Biochemist: The target is a bacterial DUF3786 domain-containing protein: MSYEEAKTQSWLKLEEITEEPIQSSIHQNSVYQVRFLADEYTVNLSNHSVLSLSGNVPPPEHIAILVLRYLVKKIEGLPPLEDEWITFRQLTGGEGYYPTFYKRAIEPIKRKYGDNPQGLLTALERFDVCRQIEYGDVAIEILPFENVPVVITLWGKDEEFSSEANILFDQSIEKIFSTEEVVVLTEFIAHSI

The starting minibinder is: MGYLDYGNLSDEEKFEIMLEAAREFKEENGSITERNMRRYVHLYMYWAEDPEKYFELLKEEMQ

Predicted structure:
Amino acid sequence: MSYEEAKTQSWLKLEEITEEPIQSSIHQNSVYQVRFLADEYTVNLSNHSVLSLSGNVPPPEHIAILVLRYLVKKIEGLPPLEDEWITFRQLTGGEGYYPTFYKRAIEPIKRKYGDNPQGLLTALERFDVCRQIEYGDVAIEILPFENVPVVITLWGKDEEFSSEANILFDQSIEKIFSTEEVVVLTEFIAHSI
Amino acid sequence: MGYLDYGNLSDEEKFEIMLEAAREFKEENGSITERNMRRYVHLYMYWAEDPEKYFELLKEEMQ
Repeated sequence: MSYEEAKTQSWLKLEEITEEPIQSSIHQNSVYQVRFLADEYTVNLSNHSVLSLSGNVPPPEHIAILVLRYLVKKIEGLPPLEDEWITFRQLTGGEGYYPTFYKRAIEPIKRKYGDNPQGLLTALERFDVCRQIEYGDVAIEILPFENVPVVITLWGKDEEFSSEANILFDQSIEKIFSTEEVVVLTEFIAHSI
Repeated sequence: MGYLDYGNLSDEEKFEIMLEAAREFKEENGSITERNMRRYVHLYMYWAEDPEKYFELLKEEMQ
């Protein structure tokens, strides 16, 4: 799907789900706020803008589309957490997208932290929505969006094995994002931590 | 551009996308501050190991 198609679909959907009957004189909310990682975004339906609150700078299109897709699901009602951790390969079409996911999300994490997995914990200093969890040698849970937990785990290298990284999702993520959108989401996370 | 294509771009191609966006911002708003330009680098060049390099390049191009 192209950026133009994804953007058009997202704005059409937002307008559809926020439309109210005029009979009641109730004013429609045209401005929403969405947190993505450490950034707040203002989404304005009146002019179709997505702007970082810090400086009113628009993000790149692939990030703007994530924000819009999340907002649609938030307004419709976020799916409840299913409390089932799944891997990227378990996503619909995940086997096919796995090489792209590995290159864009896993490799950057291994490159930055593979020789010193404890370094992953520096993310706790940058993100209030990040906590350490007990898994592997080092692991964190981060909420890039409200109610969308993502787990990042590392195993340090030893005499027999190279370092390894993995990313886990709550199964509910499939009701919010497509597998392509999960690639974009995890790529941005990987470079932000 | 396809949804996943951005990630396959070179650093130079990503910089050009950022520069074009920053120029549109300046045209639409009448000005662009150094804080705005640092925000553009943060959002568009987030994999860069040396973001200060890209900030100085952006500042030079926006003169």

Structural biologist: All the structures are computed, and the effects on binding are estimates drawn from them, untested by experiment.

Biochemist: With the starting design as the template, take Leu4→Pro. In the binder's first helix, Leu4 rests against target Tyr97, Glu180 and Val183, and its backbone hydrogen-bonds to target Arg104. Is the mutant a poorer binder?

Structural biologist: Yes, it is predicted to be poorer, and no reliable bound position emerges. Proline probably distorts the helix while giving up leucine's packing.

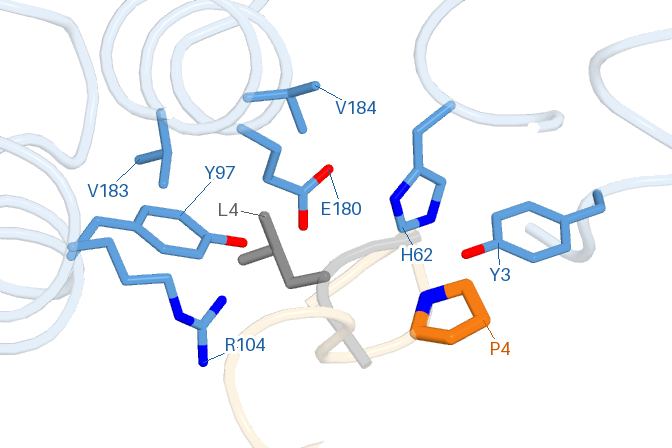
Binder Leu4→Pro, with the old side chain gray, the new one orange, and target residues including Tyr97, Arg104, Glu180 and Val183 blue. These views use one predicted model apiece and draw its polar contacts as dashes; some don't hold up in repeat predictions, and the text doesn't count them.

Biochemist: Binder Tyr46, in a loop, hydrogen-bonds to target His62 and lies against target Phe188 and His191. Does Tyr46→Phe improve binding?

Structural biologist: No, predicted binding is far worse, and the binder's placement becomes uncertain. Only the hydroxyl is removed, which suggests that its bond to the histidine matters greatly.

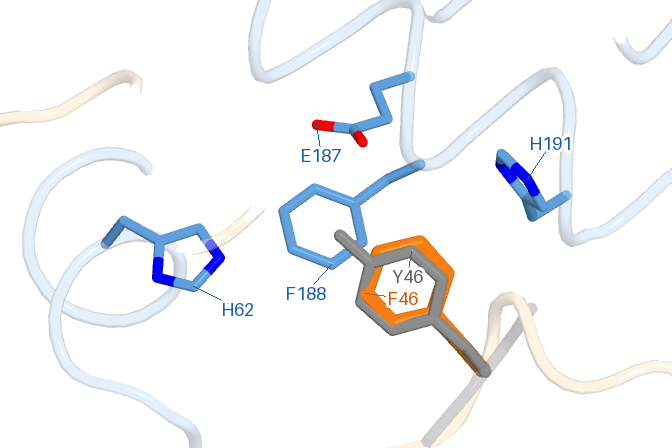
Binder Tyr46→Phe beside target His62, Glu187, Phe188 and His191.

Biochemist: In the binder's third helix, Tyr44 hydrogen-bonds to the backbone of target Pro58 and Pro59 and packs against Pro59 and Pro60. Would Tyr44→Arg outcompete the template?

Structural biologist: No, it would be expected to lose by a wide margin. There is no dependable complex to inspect, but flexible, charged arginine probably fits the prolines less well than a flat ring does.

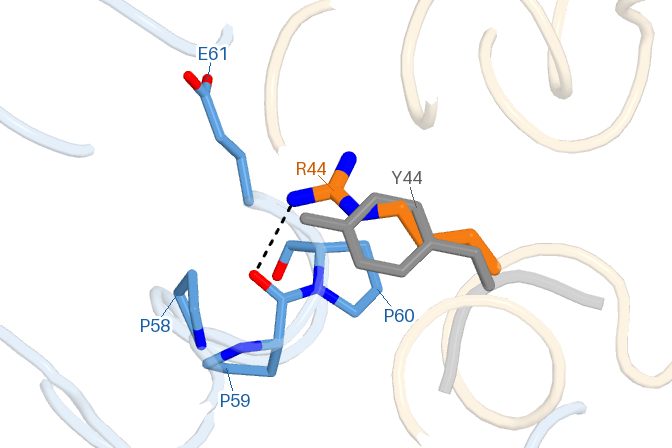
Binder Tyr44→Arg with target Pro58, Pro59, Pro60 and Glu61.

Biochemist: Tyr44→Ile replaces that same proline-facing ring with a branched hydrocarbon. True or false: the mutant no longer binds as well as the template.

Structural biologist: True, it is predicted to bind far less well, with no convincing docked arrangement. Hydrophobicity alone seems insufficient, as isoleucine has neither an aromatic face nor a hydroxyl.

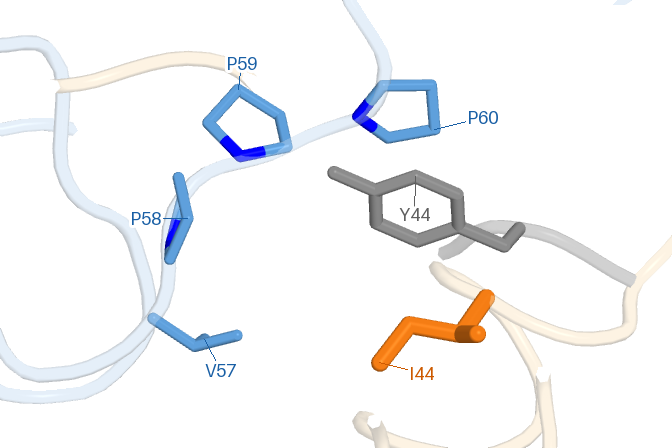
Binder Tyr44→Ile with target Val57, Pro58, Pro59 and Pro60.

Biochemist: Gly7, in the binder's first helix, only grazes target Arg104 and Glu187. If Gly7→Asn were the sole difference, would binding remain the same?

Structural biologist: No, computed binding drops sharply, and the mutant cannot be placed with confidence. Glycine may be useful for its smallness, letting the helix approach where asparagine would crowd the target.

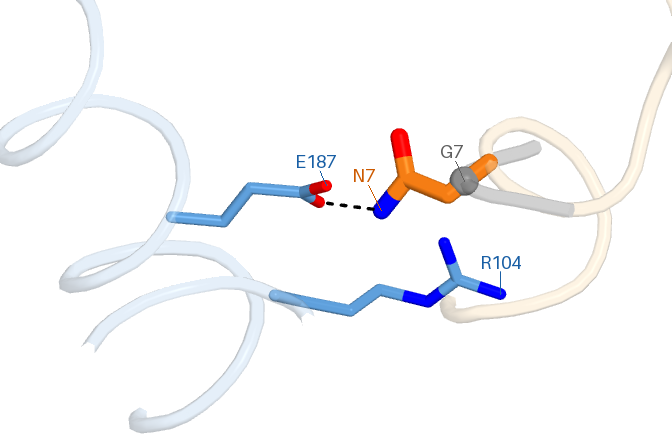
Binder Gly7→Asn near target Arg104 and Glu187.

Biochemist: Next door in the binder, Tyr6 leans on target His62. Is Tyr6→Trp a poorer binder than the template?

Structural biologist: No, it is predicted to be about equivalent, so the template stays. Tryptophan keeps the histidine contact, suggesting that either ring serves. Elsewhere, binder Phe25 and Asn36 reach target Val57, while binder Tyr44 loses its bonds to the target backbone and binder Tyr40 leaves target Pro58.

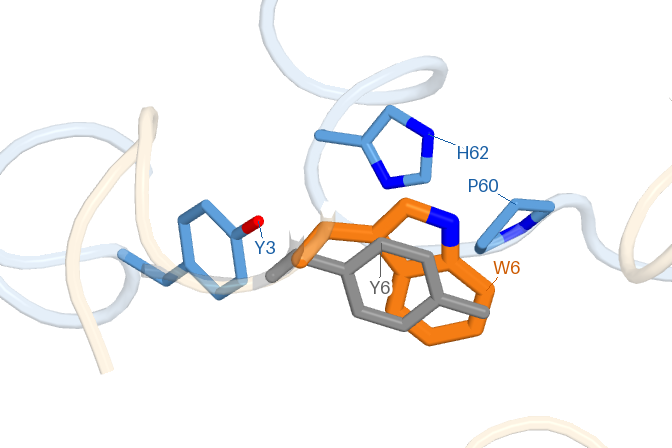
Binder Tyr6→Trp with target Tyr3, Pro60 and His62.

Biochemist: Arg39, in the binder's third helix, forms a salt bridge with target Asp39 and touches target Val57. Does Arg39→Asn make it bind better?

Structural biologist: No, modeled binding stays about the same, and the mutation is not kept. Asparagine sits against target Gly55 and Val57, and binder Arg35 shifts its hydrogen bond to the backbone of target Ser54. The salt bridge appears dispensable.

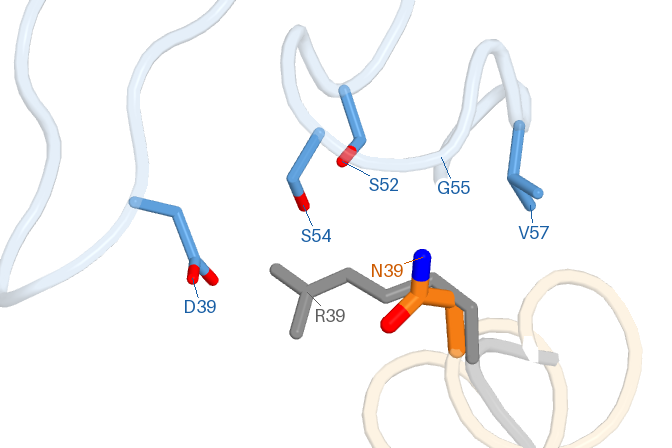
Binder Arg39→Asn with target Asp39, Ser54, Gly55 and Val57.

Biochemist: On the same binder helix, Tyr40 packs against Val57 and Pro58 in a target loop. Would Tyr40→Phe outcompete the template?

Structural biologist: Yes, plausibly it would, as the predicted gain is large. This mutant becomes the template. Phenylalanine keeps both contacts, and Phe25, from the binder's second helix, joins it on target Val57. The hydroxyl had no hydrogen-bond partner on the target, so removing it may spare the cost of burying a polar group against a nonpolar patch.

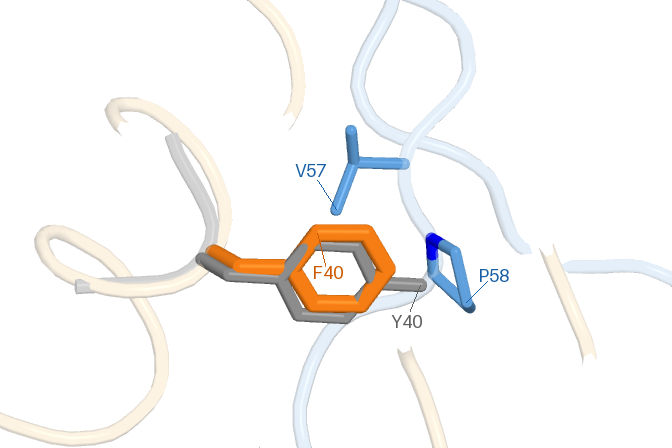
Binder Tyr40→Phe against target Val57 and Pro58.

Biochemist: On this new template, Tyr6→Gln replaces the binder ring resting on target His62. True or false: binding is now weaker.

Structural biologist: True, far weaker by prediction. Glutamine still touches the histidine, but binder Met1 loses its backbone hydrogen bond with target Tyr3, and binder Trp47 loses its hold on target Glu187. A broad aromatic ring may seat this helix in a way that a slender polar chain cannot.

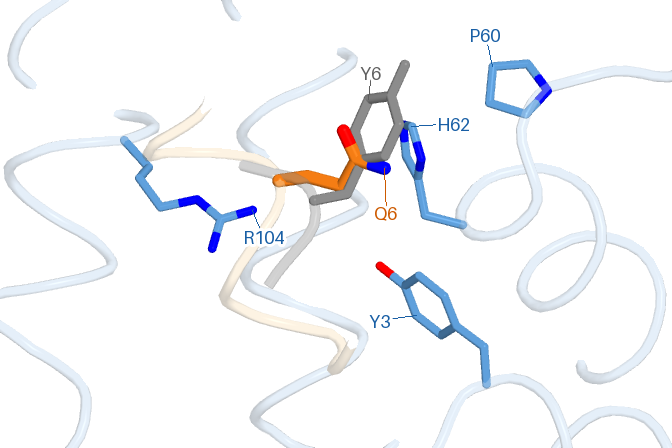
Binder Tyr6→Gln with target Tyr3, Pro60, His62 and Arg104.

Biochemist: Binder Arg39 now hydrogen-bonds to target Ser52, besides contacting target Asp39 and Val57. With Arg39→Glu as the only difference, would binding be unchanged?

Structural biologist: No, it is predicted to increase, and Glu39 joins Phe40 in the template. Glutamate hydrogen-bonds to target Ser52, Ser54 and the Gly55 backbone while still touching Val57. These bonds may outweigh the lost salt bridge, even with an acidic target residue nearby. Binder Trp47 also lets go of target Glu187.

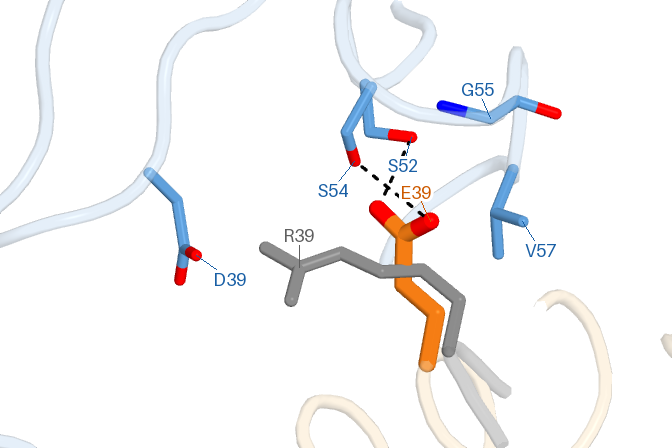
Binder Arg39→Glu with target Asp39, Ser52, Ser54, Gly55 and Val57.

Biochemist: Tyr46→Leu replaces the binder tyrosine that bonds to target His62 and rests on Phe188 and His191. Does that give a poorer binder?

Structural biologist: Yes, a far poorer one in the prediction, without a trustworthy binding mode. Like phenylalanine, leucine cannot make the hydrogen bond, and it sacrifices the ring too. The site seems to need the whole tyrosine.

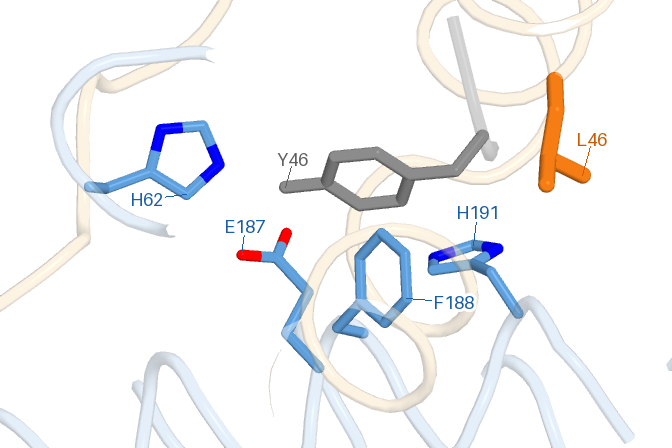
Binder Tyr46→Leu, laid onto the template's pose, with target His62, Glu187, Phe188 and His191.

Biochemist: His42, in the binder's third helix, touches and hydrogen-bonds to target Asp39. Does His42→Asn strengthen binding?

Structural biologist: No, the mutant is predicted to bind worse. Asparagine makes no consistent contact with the target, probably because it is too short to reach the aspartate.

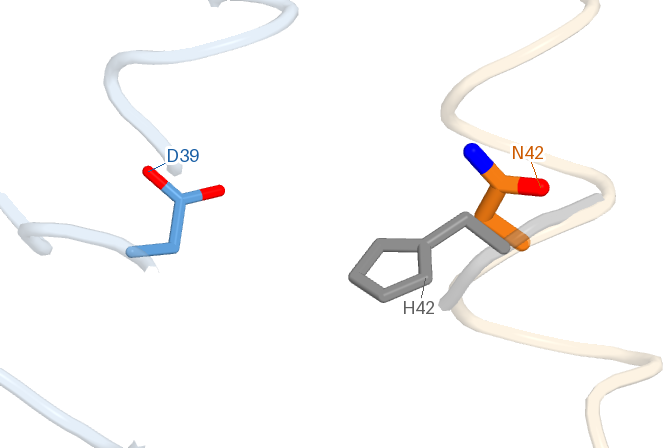
Binder His42→Asn near target Asp39.

Biochemist: Binder Tyr44 still lies along the target's proline loop, bonding to its backbone. Would Tyr44→Leu outcompete the template?

Structural biologist: No, it is expected to lose heavily, and its position on the target is unresolved. Together with arginine and isoleucine, this points to a need for tyrosine, although none of the three separates the ring's contribution from the hydroxyl's.

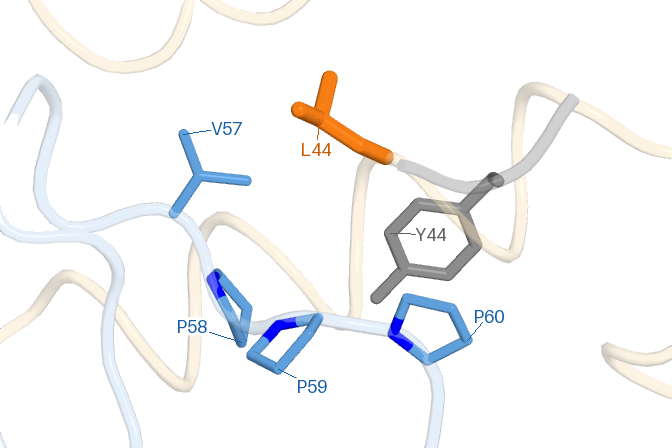
Binder Tyr44→Leu, laid onto the template's pose, with target Val57, Pro58, Pro59 and Pro60.

Biochemist: Glu39→Asn replaces the binder carboxylate that bonds to target Ser52, Ser54 and Gly55. True or false: the mutant falls short of the template.

Structural biologist: True, its predicted binding is weaker. Asparagine keeps both serine bonds but merely touches target Gly55, whose backbone now bonds to binder Asn36. Binder Leu43 also loses contact with target Val57. Glutamate's extra reach or charge may suit this loop better than the short amide.

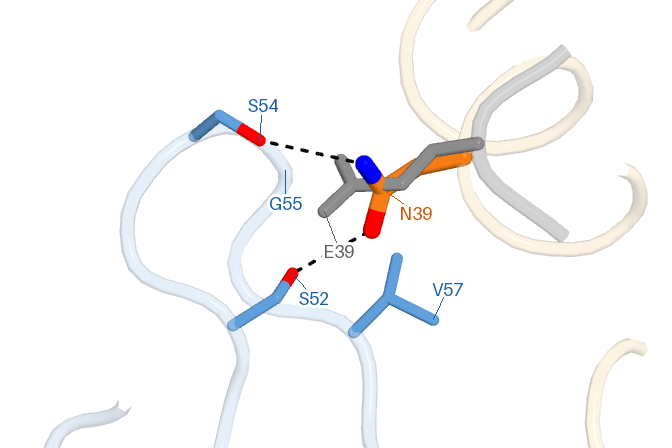
Binder Glu39→Asn with target Ser52, Ser54, Gly55 and Val57.

Biochemist: Trp47, in a binder loop, rests on target His191. If Trp47→Ser were the only change, would binding stay the same?

Structural biologist: No, computed binding improves, and Ser47 enters the template. Serine still touches the histidine, and binder Tyr46 gains packing against target Glu187, although binder Glu39 loses its bond to target Gly55. Removing the bulky ring may let the neighboring tyrosine settle more closely.

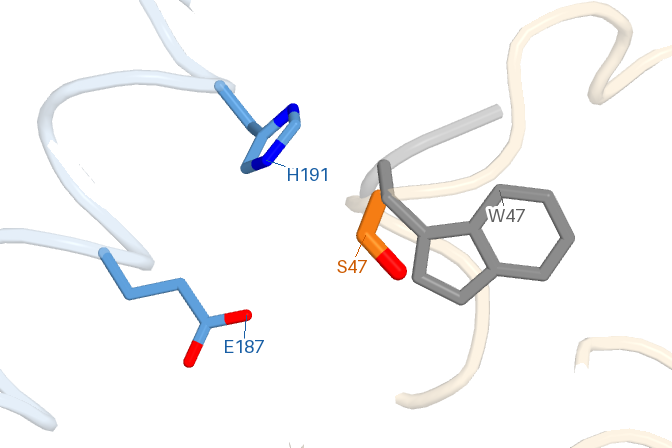
Binder Trp47→Ser beside target Glu187 and His191.

Biochemist: That leaves binder Glu39 bonding to target Ser52 and Ser54 and touching Val57. Is Glu39→Tyr a poorer binder than the template?

Structural biologist: No, the two are predicted to be about equivalent, so glutamate stays. Tyrosine packs against target Ser54 and Gly55, and binder Arg35 and Asn36 gain bonds to that stretch of backbone. Meanwhile, binder His42 loses target Asp39, and binder Tyr44 loses its bond to target Pro58. Gains and losses may cancel, so a negative charge here seems optional.

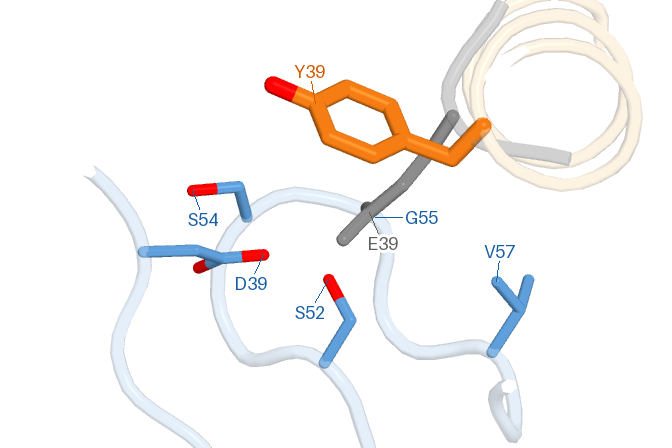
Binder Glu39→Tyr with target Asp39, Ser52, Ser54, Gly55 and Val57.

Biochemist: Which design ranks best overall?

Structural biologist: Tyr40→Phe/Arg39→Glu/Trp47→Ser, which has a confidently modeled interface and is predicted to bind far better than the start. Its sequence is: MGYLDYGNLSDEEKFEIMLEAAREFKEENGSITERNMREFVHLYMYSAEDPEKYFELLKEEMQ

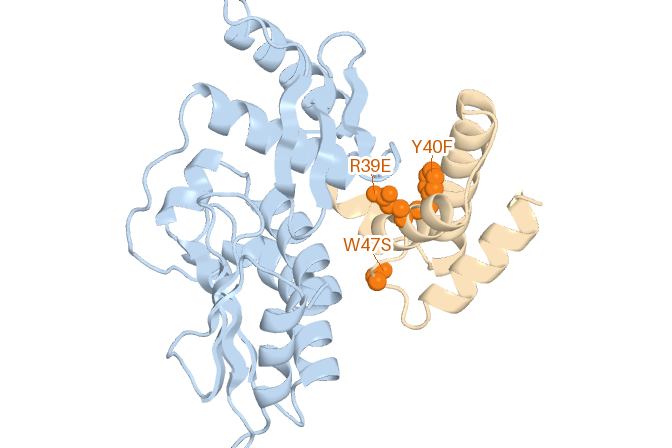
The whole final complex, with the target pale blue, the binder pale orange, and binder side chains Glu39, Phe40 and Ser47 as orange spheres.

Biochemist: So what does this target want from a binder?

Structural biologist: The predictions favor aromatic rings, with hydroxyls where the target offers a partner. Along the target loop from Val57 to Pro60, that means phenylalanine at binder position 40 for nonpolar packing and tyrosine at 44 to reach the backbone. Binder position 46 calls for tyrosine, bonding to target His62 and packing against Phe188 and His191, with small serine preferred to tryptophan beside it at 47.

In the binder's first helix, they favor leucine at 4, tyrosine or tryptophan at 6, and glycine at 7. Histidine at binder position 42 suits target Asp39. Binder position 39 is more tolerant: glutamate ranks above arginine and asparagine, and tyrosine does about as well through different contacts.

The predictions argue against proline at 4, glutamine at 6, asparagine at 7 or 42, a nonaromatic residue at 44, a hydroxyl on the ring at 40, and losing the hydroxyl at 46.